# Fitting an antibody to a basic loop of a DUF4222 protein

A site that mixes positive charge with exposed hydrophobic side chains poses a double problem. Its arginines and lysines need polar partners to replace the water they lose on burial, while its nonpolar groups need a closely fitting cover. Here an antibody Fv faced such a site on a DUF4222 domain-containing protein from Enterobacteriaceae. All structures were computed, and each effect reflects a model's assessment of the interface, not a measurement.

Target: MINVTGCQIHDGGTRRVWFFNDNSQVVELMNVPLRQRLKFYNASNNTIRTKDVQAEMKRAIERFKKLRGIK

Starting Fv: VH: QITLKESGPTLVKPTQTLTLTCTVSGFSLTSSDIHWIRQPPGKALEWLGVIYYNDNKYYNAAFMSRLTITKDNSKNQVVLTMNNMDPVDTATYYCARSSKDVEAFDYWGQGTLVTVSS VL: DIQMTQSPSSLSASVGDRVTITCKASQDIDQFLAWYQQKPGKAPKLLIYDADDRFTGVPDRFSGSGYGTDFTFTISSLQPEDIATYFCQQSESDPLTFGQGTKLEIK

Backbone model:
């Protein structure tokens, strides 16, 4: 099961990186014209293009946010 | 029901300032972002800028020097101000919504044609 | 700025035909591509976002595909009410930009 293991804030709050237990990552870009720009990377730092995998990673982020009281 | 509606003058003289108001209903401006987009007659749509749910703003660099977007969350209004209008600015002006779940313009106003002429 | 180029600029097809429109980005935009329908005198309506996700209430005959620079929009079986101009739009980078549109007519 994929779960978030950590989150880092970069570039003065304009970029947030979510880390997962399988060493994959999601980069969240803030302050862009559309506010939920997400880029998905596997453990080898290659782009994940599979929509089902992306959706699972998004759900893991939302679970983590809800448990930690994050916006 | 989600709605957006543009209102303001339809005829503006060159050099004058255009002020348009987007009035929204069926959603909160504290949870959605509002974009301004225009369409010159017979041409492609042009993105002008956005005001986010948290009041942050981004403008298209081509219009940045004469464009201001503001909002009043309690009045459900977003206001576009565009200085120094020119006949090339003649277009239909739209406001449109985006949100965290749909990274596109999911609801649009009907648009208002603004003619800039002497 | 990222330029979006659509092909064809206009198209005539019969009811029941499969219609395909393409959109090419001047640089890699990942999946950040939407498709809109615009009827004369009306605002655009969102059909597809994130290259292939159908917006709520949009009929199954509308679909999108592509990644990177080359994107395709398909109507699997053209209906009379599908007469419109169709636009792509990228959201990878500022400023957001639109294709010039494809007029679709029924022959």
């Amino acid at each position: 099961m994929i779960n978030v293991t950590g989150c880092q804030i970069h570039d003065g709050g304009t970029r947030r990186v979510w880390f997962f237990n399988d060493n994959s990552q999601v980069v969240e870009l803030m302050n862009v014209p559309l506010r939920q720009r997400l880029k998905f990377y596997n453990a080898s730092n290659n782009t994940i293009r599979t929509k089902d995998v992306q959706a699972e990673m998004k759900r893991a982020i939302e679970r983590f946010k809800k448990l930690r009281g994050i916006k | 029901q989600i709605t957006l509606k543009e209102s303001g003058p339809t005829l503006v003289k060159p050099t004058q300032t255009l002020t348009l108001t987007c009035t929204v209903s069926g959603f909160s401006l504290t949870s959605s972002d509002i974009h301004w987009i225009r369409q010159p007659p017979g041409k492609a749509l042009e993105w002008l800028g956005v005001i986010y749910y948290n009041d942050n703003k981004y403008y298209n660099a081509a219009f940045m020097s004469r464009l201001t977007i503001t909002k009043d969350n309690s009045k459900n209004q977003v206001v576009l101000t565009m200085n120094n209008m020119d006949p090339v600015d003649t277009a239909t002006y739209y406001c449109a919504r985006s949100s965290k779940d749909v990274e596109a313009f999911d609801y649009w106003g009907q648009g208002t044609l603004v003619t800039v002429s002497s | 700025d990222i330029q979006m180029t659509q092909s064809p600029s206009s198209l005539s097809a019969s009811v029941g035909d499969r219609v395909t429109i393409t959109c090419k980005a001047s640089q890699d935009i990942d999946q950040f591509l939407a498709w809109y329908q615009q009827k004369p005198g009306k605002a655009p309506k969102l059909l597809i976002y994130d290259a292939d996700d159908r917006f709520t209430g949009v009929p199954d005959r509308f679909s999108g595909s592509g990644y990177g620079t080359d994107f395709t929009f398909t109507i699997s079986s053209l209906q009379p009410e599908d007469i419109a101009t169709y636009f792509c739009q990228q959201s990878e980078s500022d400023p957001l930009t639109f294709g010039q549109g494809t007029k679709l007519e029924i022959k």

Numbering is sequential along each chain. H: and L: mark the binder's heavy and light chains, and unprefixed residues belong to the target.

In the starting model, the Fv surrounded a loop where nonpolar V32, P33 and L34 led into R35, Q36 and R37. Light-chain carboxylates also reached K39 and K51. Each variant was built on, and compared with, the best design so far, called the reference.

## Variant 1: H:Y53F

The predicted effect of H:Y53F on binding was neutral, and the reference stayed. This CDR-H2 tyrosine had rested against R35. Phenylalanine retained the ring without the hydroxyl, suggesting that the hydroxyl mattered little, although the variant's pose was too uncertain to confirm this.

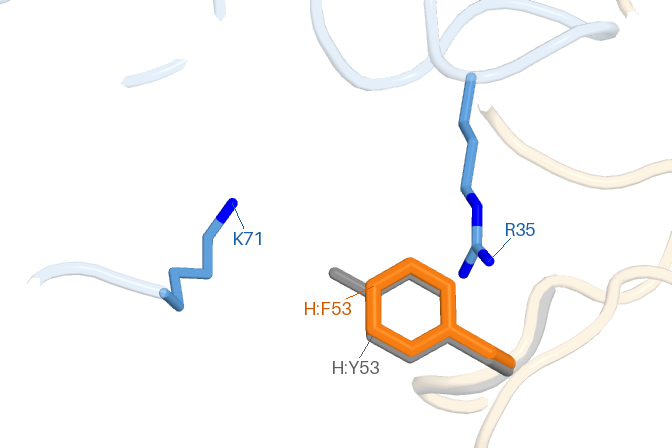
H:Y53F overlaid on the earlier pose near R35 and K71, with the old side chain gray, the new one orange and target residues blue. Dashes in these pictures mark polar contacts in a single prediction; some don't hold up in repeat predictions, and the text doesn't count them.

## Variant 2: H:E103S

H:E103S was flagged by the prediction as probably tighter than the reference, and was carried forward. In CDR-H3, glutamate had lain against L34 and Q36 and hydrogen-bonded to the R37 backbone. Serine bonded to the R35 backbone instead, while H:D33 lost its packing against R35. A short hydroxyl side chain may have fitted the loop's main chain better than a longer, charged one.

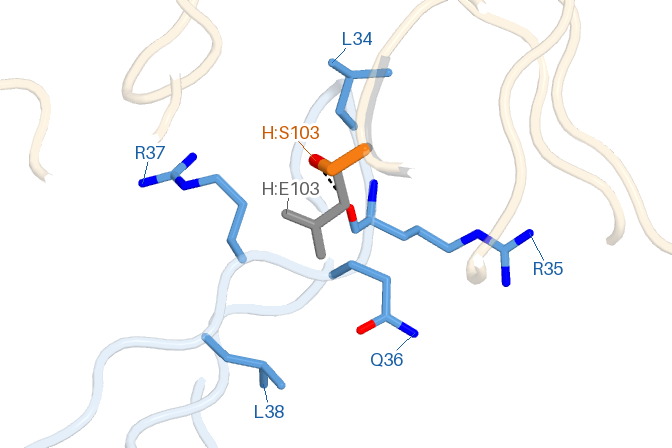
H:E103S beside the target segment from L34 to L38.

## Variant 3: H:S98G

H:S98G weakened predicted binding and was dropped. Both residues only grazed L34 from CDR-H3, yet packing was lost between H:Y52 and P33, L:Y67 and T47, and L:S91 and L34. Glycine's backbone freedom may have unsettled the surrounding interface.

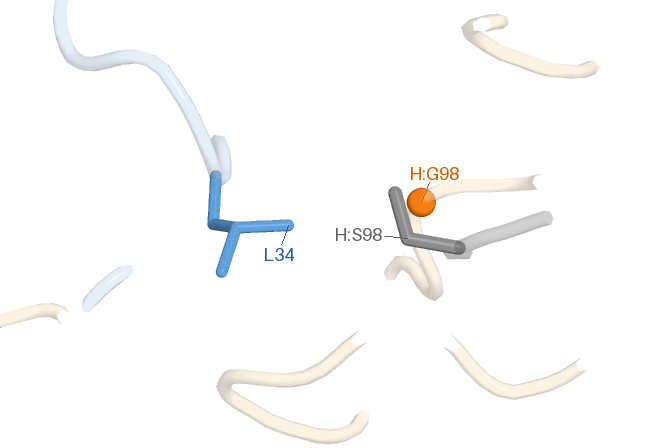
H:S98G near L34.

## Variant 4: H:S103W

H:S103W was expected to lower affinity, so serine stayed. Tryptophan spread over Q36, R37 and L38 but gave up the hydrogen bond to the R35 backbone. H:D33 regained its packing against R35, whereas H:Y52 lost packing against P33 and H:Y58 against V32. The large ring probably shifted the target loop.

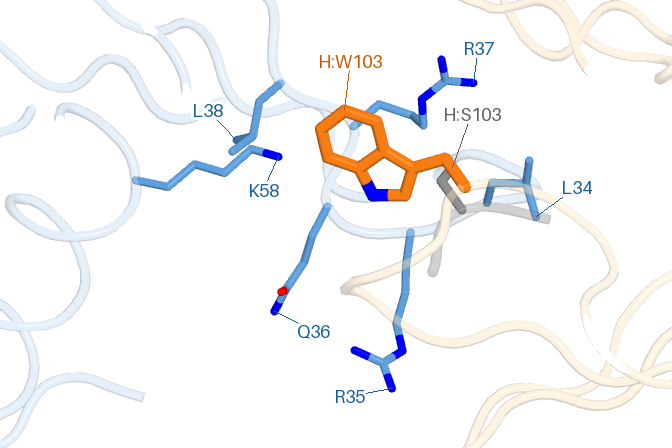
H:S103W with L34 through L38 and K58.

## Variant 5: L:F32E

With L:F32E, predicted binding went down, and the reference stood. The CDR-L1 phenylalanine had lain against R37 and K39, which glutamate scarcely reached. L:D30 gained a salt bridge to K39, but L:Q31 lost its hydrogen bond to Q54. Arginine and lysine have long hydrocarbon stems, and covering these apparently mattered more here than matching their charge.

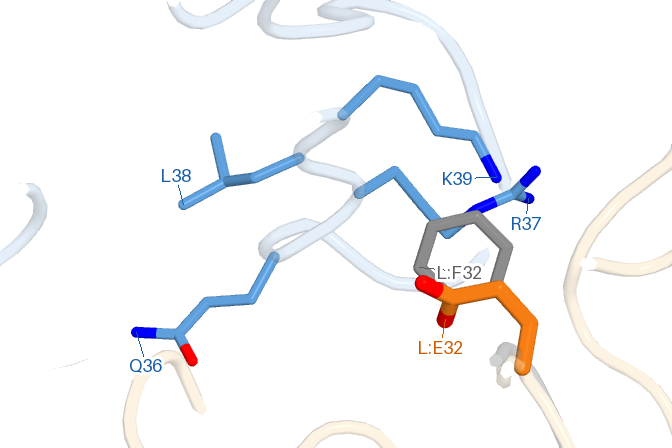
L:F32E beside Q36, R37, L38 and K39.

## Variant 6: H:K100E

The computed effect of H:K100E was an improvement, making it the new reference. The CDR-H3 lysine had leaned on Q36. Glutamate kept that contact, added a hydrogen bond to Q36 and formed a salt bridge with R35, while L:F32 gained contact with L38. Reversing the charge plausibly turned repulsion from the basic loop into attraction.

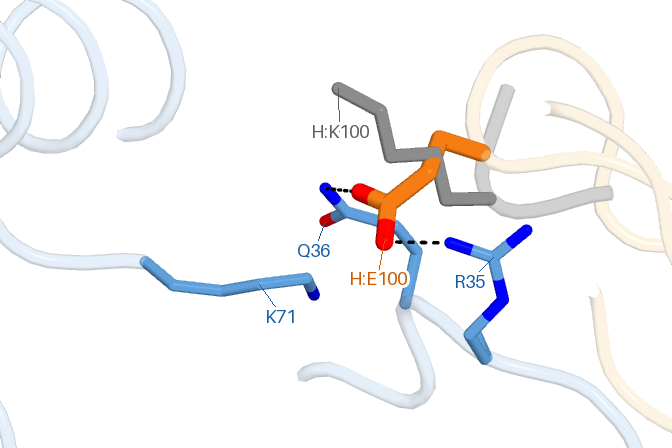
H:K100E with R35, Q36 and K71.

## Variant 7: L:D94Y

L:D94Y was flagged as probably far looser in the model and was discarded. The CDR-L3 aspartate had sat against P33. Tyrosine may have been too large for that space, but the variant could not be placed reliably, leaving the cause open.

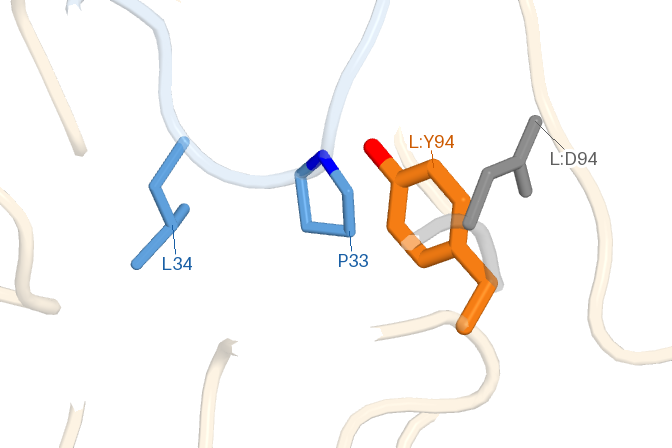
L:D94Y near P33 and L34.

## Variant 8: H:S32R

H:S32R weakened modelled binding and was not kept. Serine in CDR-H1 had only brushed R35, and arginine found no consistent partner. Hydrogen bonds from H:E100 to Q36 and from H:S103 to the R35 backbone disappeared. A bulky cation near R35 may have disturbed the loop's fit against CDR-H3.

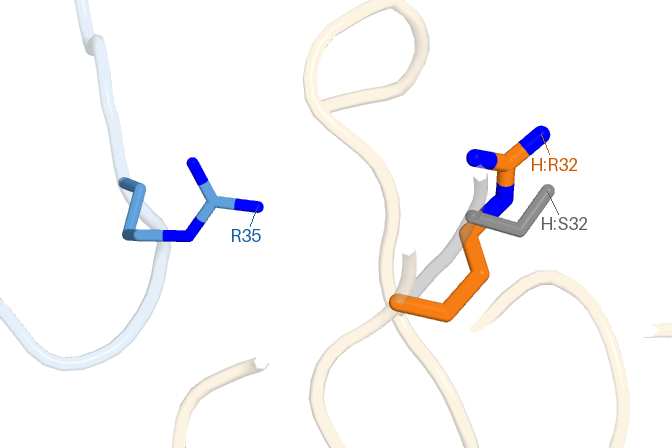
H:S32R near R35.

## Variant 9: L:S91Y

L:S91Y was expected to lower affinity sharply and was rejected. This CDR-L3 serine had nestled against L34 while hydrogen-bonding to R37. No dependable pose emerged with tyrosine, so crowding was a plausible but unconfirmed explanation.

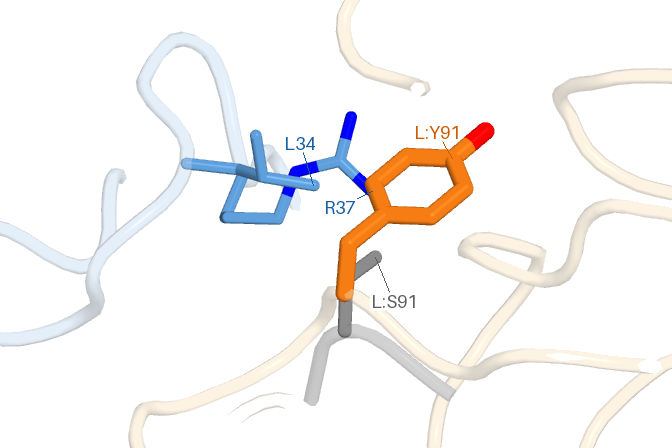
L:S91Y overlaid on the earlier pose beside L34 and R37.

## Variant 10: H:D33E

With H:D33E, predicted binding went up, and the variant became the reference. Both acids formed a salt bridge from CDR-H1 to R35. The gains appeared nearby, in hydrogen bonds from the H:S31 backbone to R35 and from H:Y58 to N31. The extra methylene may have preserved the ion pair while letting its neighbours settle.

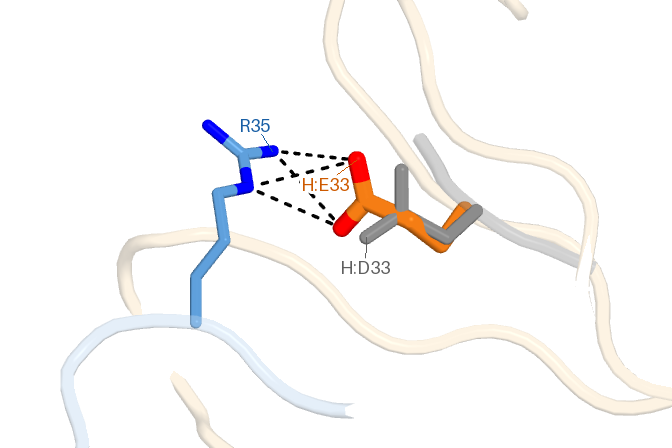
H:D33E beside R35.

## Variant 11: L:S91N

The predicted effect of L:S91N on binding was a large reduction, so serine remained. Asparagine still touched L34 and bonded to R37 through its own backbone, but the L:D50 salt bridge to R37 and the L:F32 contact with L38 were lost. Together with the tyrosine result, this suggested little room for anything larger than serine.

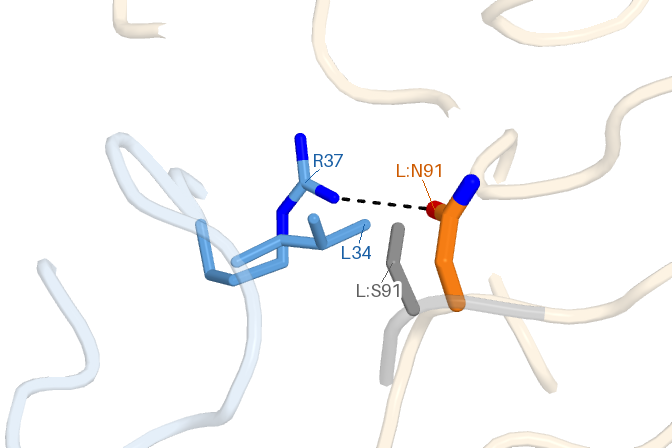
L:S91N with L34 and R37.

## Variant 12: H:S31E

The prediction flagged H:S31E as probably looser, and it was set aside. This CDR-H1 position bonded to R35 through its backbone with either residue, and glutamate added no salt bridge. The backbones of H:E100 and L:E92 gained bonds to Q36 and R37, respectively, but H:E100 lost its side-chain bond to Q36, and H:S103 its bonds to R35 and R37. The exchange was apparently unfavorable.

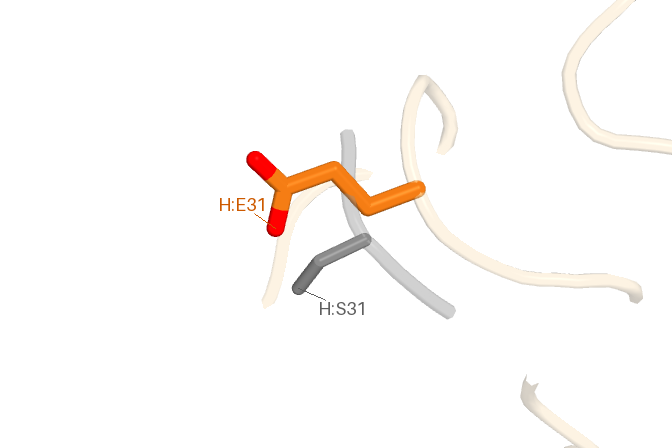
H:S31E, with no target residue close enough to be drawn.

## Variant 13: H:S103W

H:S103W, now alongside H:E100 and H:E33, greatly weakened predicted binding and was dropped. Serine had by then been bonding to both R37 and the R35 backbone, so replacing it may have cost more than before. The tryptophan's own contacts could not be assigned with confidence.

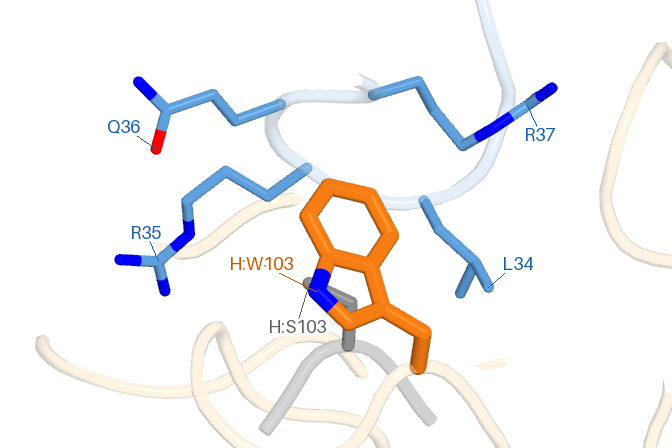
H:S103W beside L34, R35, Q36 and R37.

## Variant 14: H:Y52W

H:Y52W was expected to raise affinity and was carried forward. The CDR-H2 tyrosine had bonded to the V32 backbone and covered P33 and R35. Tryptophan bonded to the P33 backbone instead and extended the cover to L34. H:Y58 also gained contact with P33, and H:S103 with L34. The broader packing seemingly outweighed the loss of the salt bridge between H:E100 and R35.

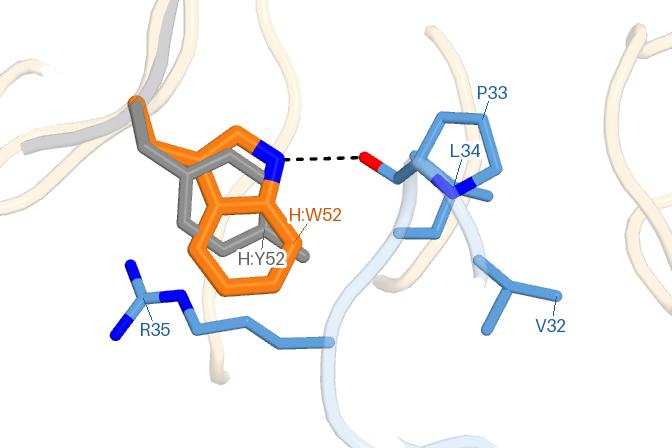
H:Y52W with V32, P33, L34 and R35.

## Variant 15: L:F32E

With L:F32E on this reference, computed binding fell steeply, and phenylalanine stayed. Its ring had now spanned R37, L38 and K39, so there was perhaps more packing to lose. The glutamate variant gave no trustworthy pose.

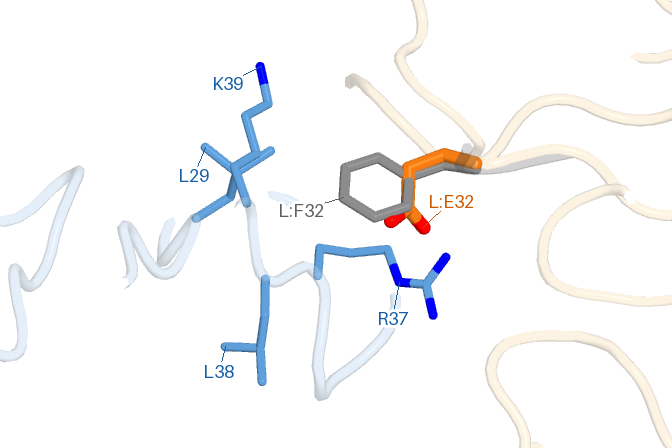
L:F32E overlaid on the earlier pose near L29, R37, L38 and K39.

## Variant 16: H:Y58K

The modelled effect of H:Y58K on binding was a large reduction, and the reference held. Tyrosine in CDR-H2 had lain along N31, V32 and P33 and bonded to the M30 backbone. Lysine only hydrogen-bonded to N31. Despite some new packing nearby, H:W52 lost its bond to P33 and its contacts with L34 and R35, suggesting that the two aromatic residues worked together.

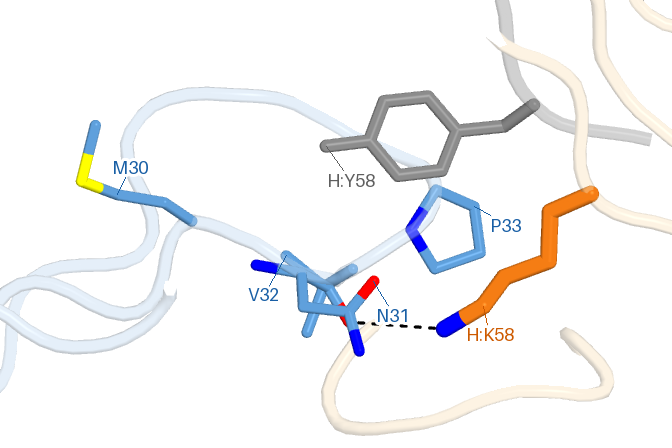
H:Y58K beside M30, N31, V32 and P33.

## Variant 17: L:D30E

L:D30E was flagged by the model as probably much looser and was discarded. Aspartate in CDR-L1 had rested on K39, whereas glutamate hardly met L38 or K39. Packing was lost between L:F32 and L38, H:Y58 and P33, and H:S103 and L34, although other contacts formed, including the H:E100 salt bridge to R35. These mixed changes did not readily explain so large an effect.

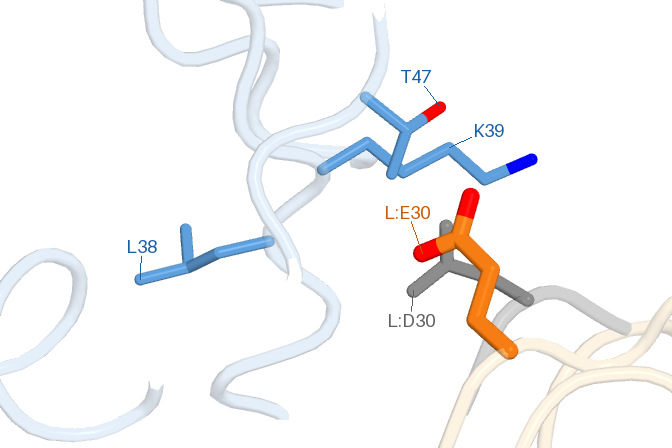
L:D30E near L38, K39 and T47.

## H:D33E + H:Y52W + H:K100E + H:E103S

Variant 14, carrying these four substitutions, was the best design overall. Its predicted binding was far better than that of the starting Fv, and its interface was modelled with confidence.

Final Fv: VH: QITLKESGPTLVKPTQTLTLTCTVSGFSLTSSEIHWIRQPPGKALEWLGVIWYNDNKYYNAAFMSRLTITKDNSKNQVVLTMNNMDPVDTATYYCARSSEDVSAFDYWGQGTLVTVSS VL: DIQMTQSPSSLSASVGDRVTITCKASQDIDQFLAWYQQKPGKAPKLLIYDADDRFTGVPDRFSGSGYGTDFTFTISSLQPEDIATYFCQQSESDPLTFGQGTKLEIK

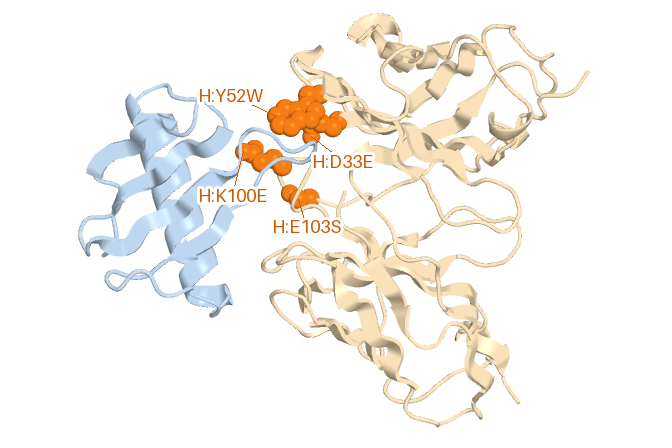
The whole final complex, with the target pale blue, the binder pale orange and side chains differing from the start as orange spheres.

## What this target wants from a binder

The predictions favored aromatic cover from H:W52 and H:Y58 along N31 to R35, and from L:F32 across R37 to K39. Close to L34 and R37, they favored small hydrogen-bonding serines at H:103 and L:91.

Negative charge was favored at particular places: H:E33 facing R35, and H:E100 beside Q36, although the latter ended near the like-charged E62. Salt bridges from L:D50 to R37, L:E92 to K39, and L:D52 and L:D53 to K51 also featured in the final model, but these positions were never varied.

The predictions argued against larger side chains at H:103, L:91, L:94 and L:30, glycine at H:98, cations at H:32 or H:58, and glutamate at H:31 or L:32. Even on this basic surface, they did not favor an added acid that displaced ring packing or existing hydrogen bonds.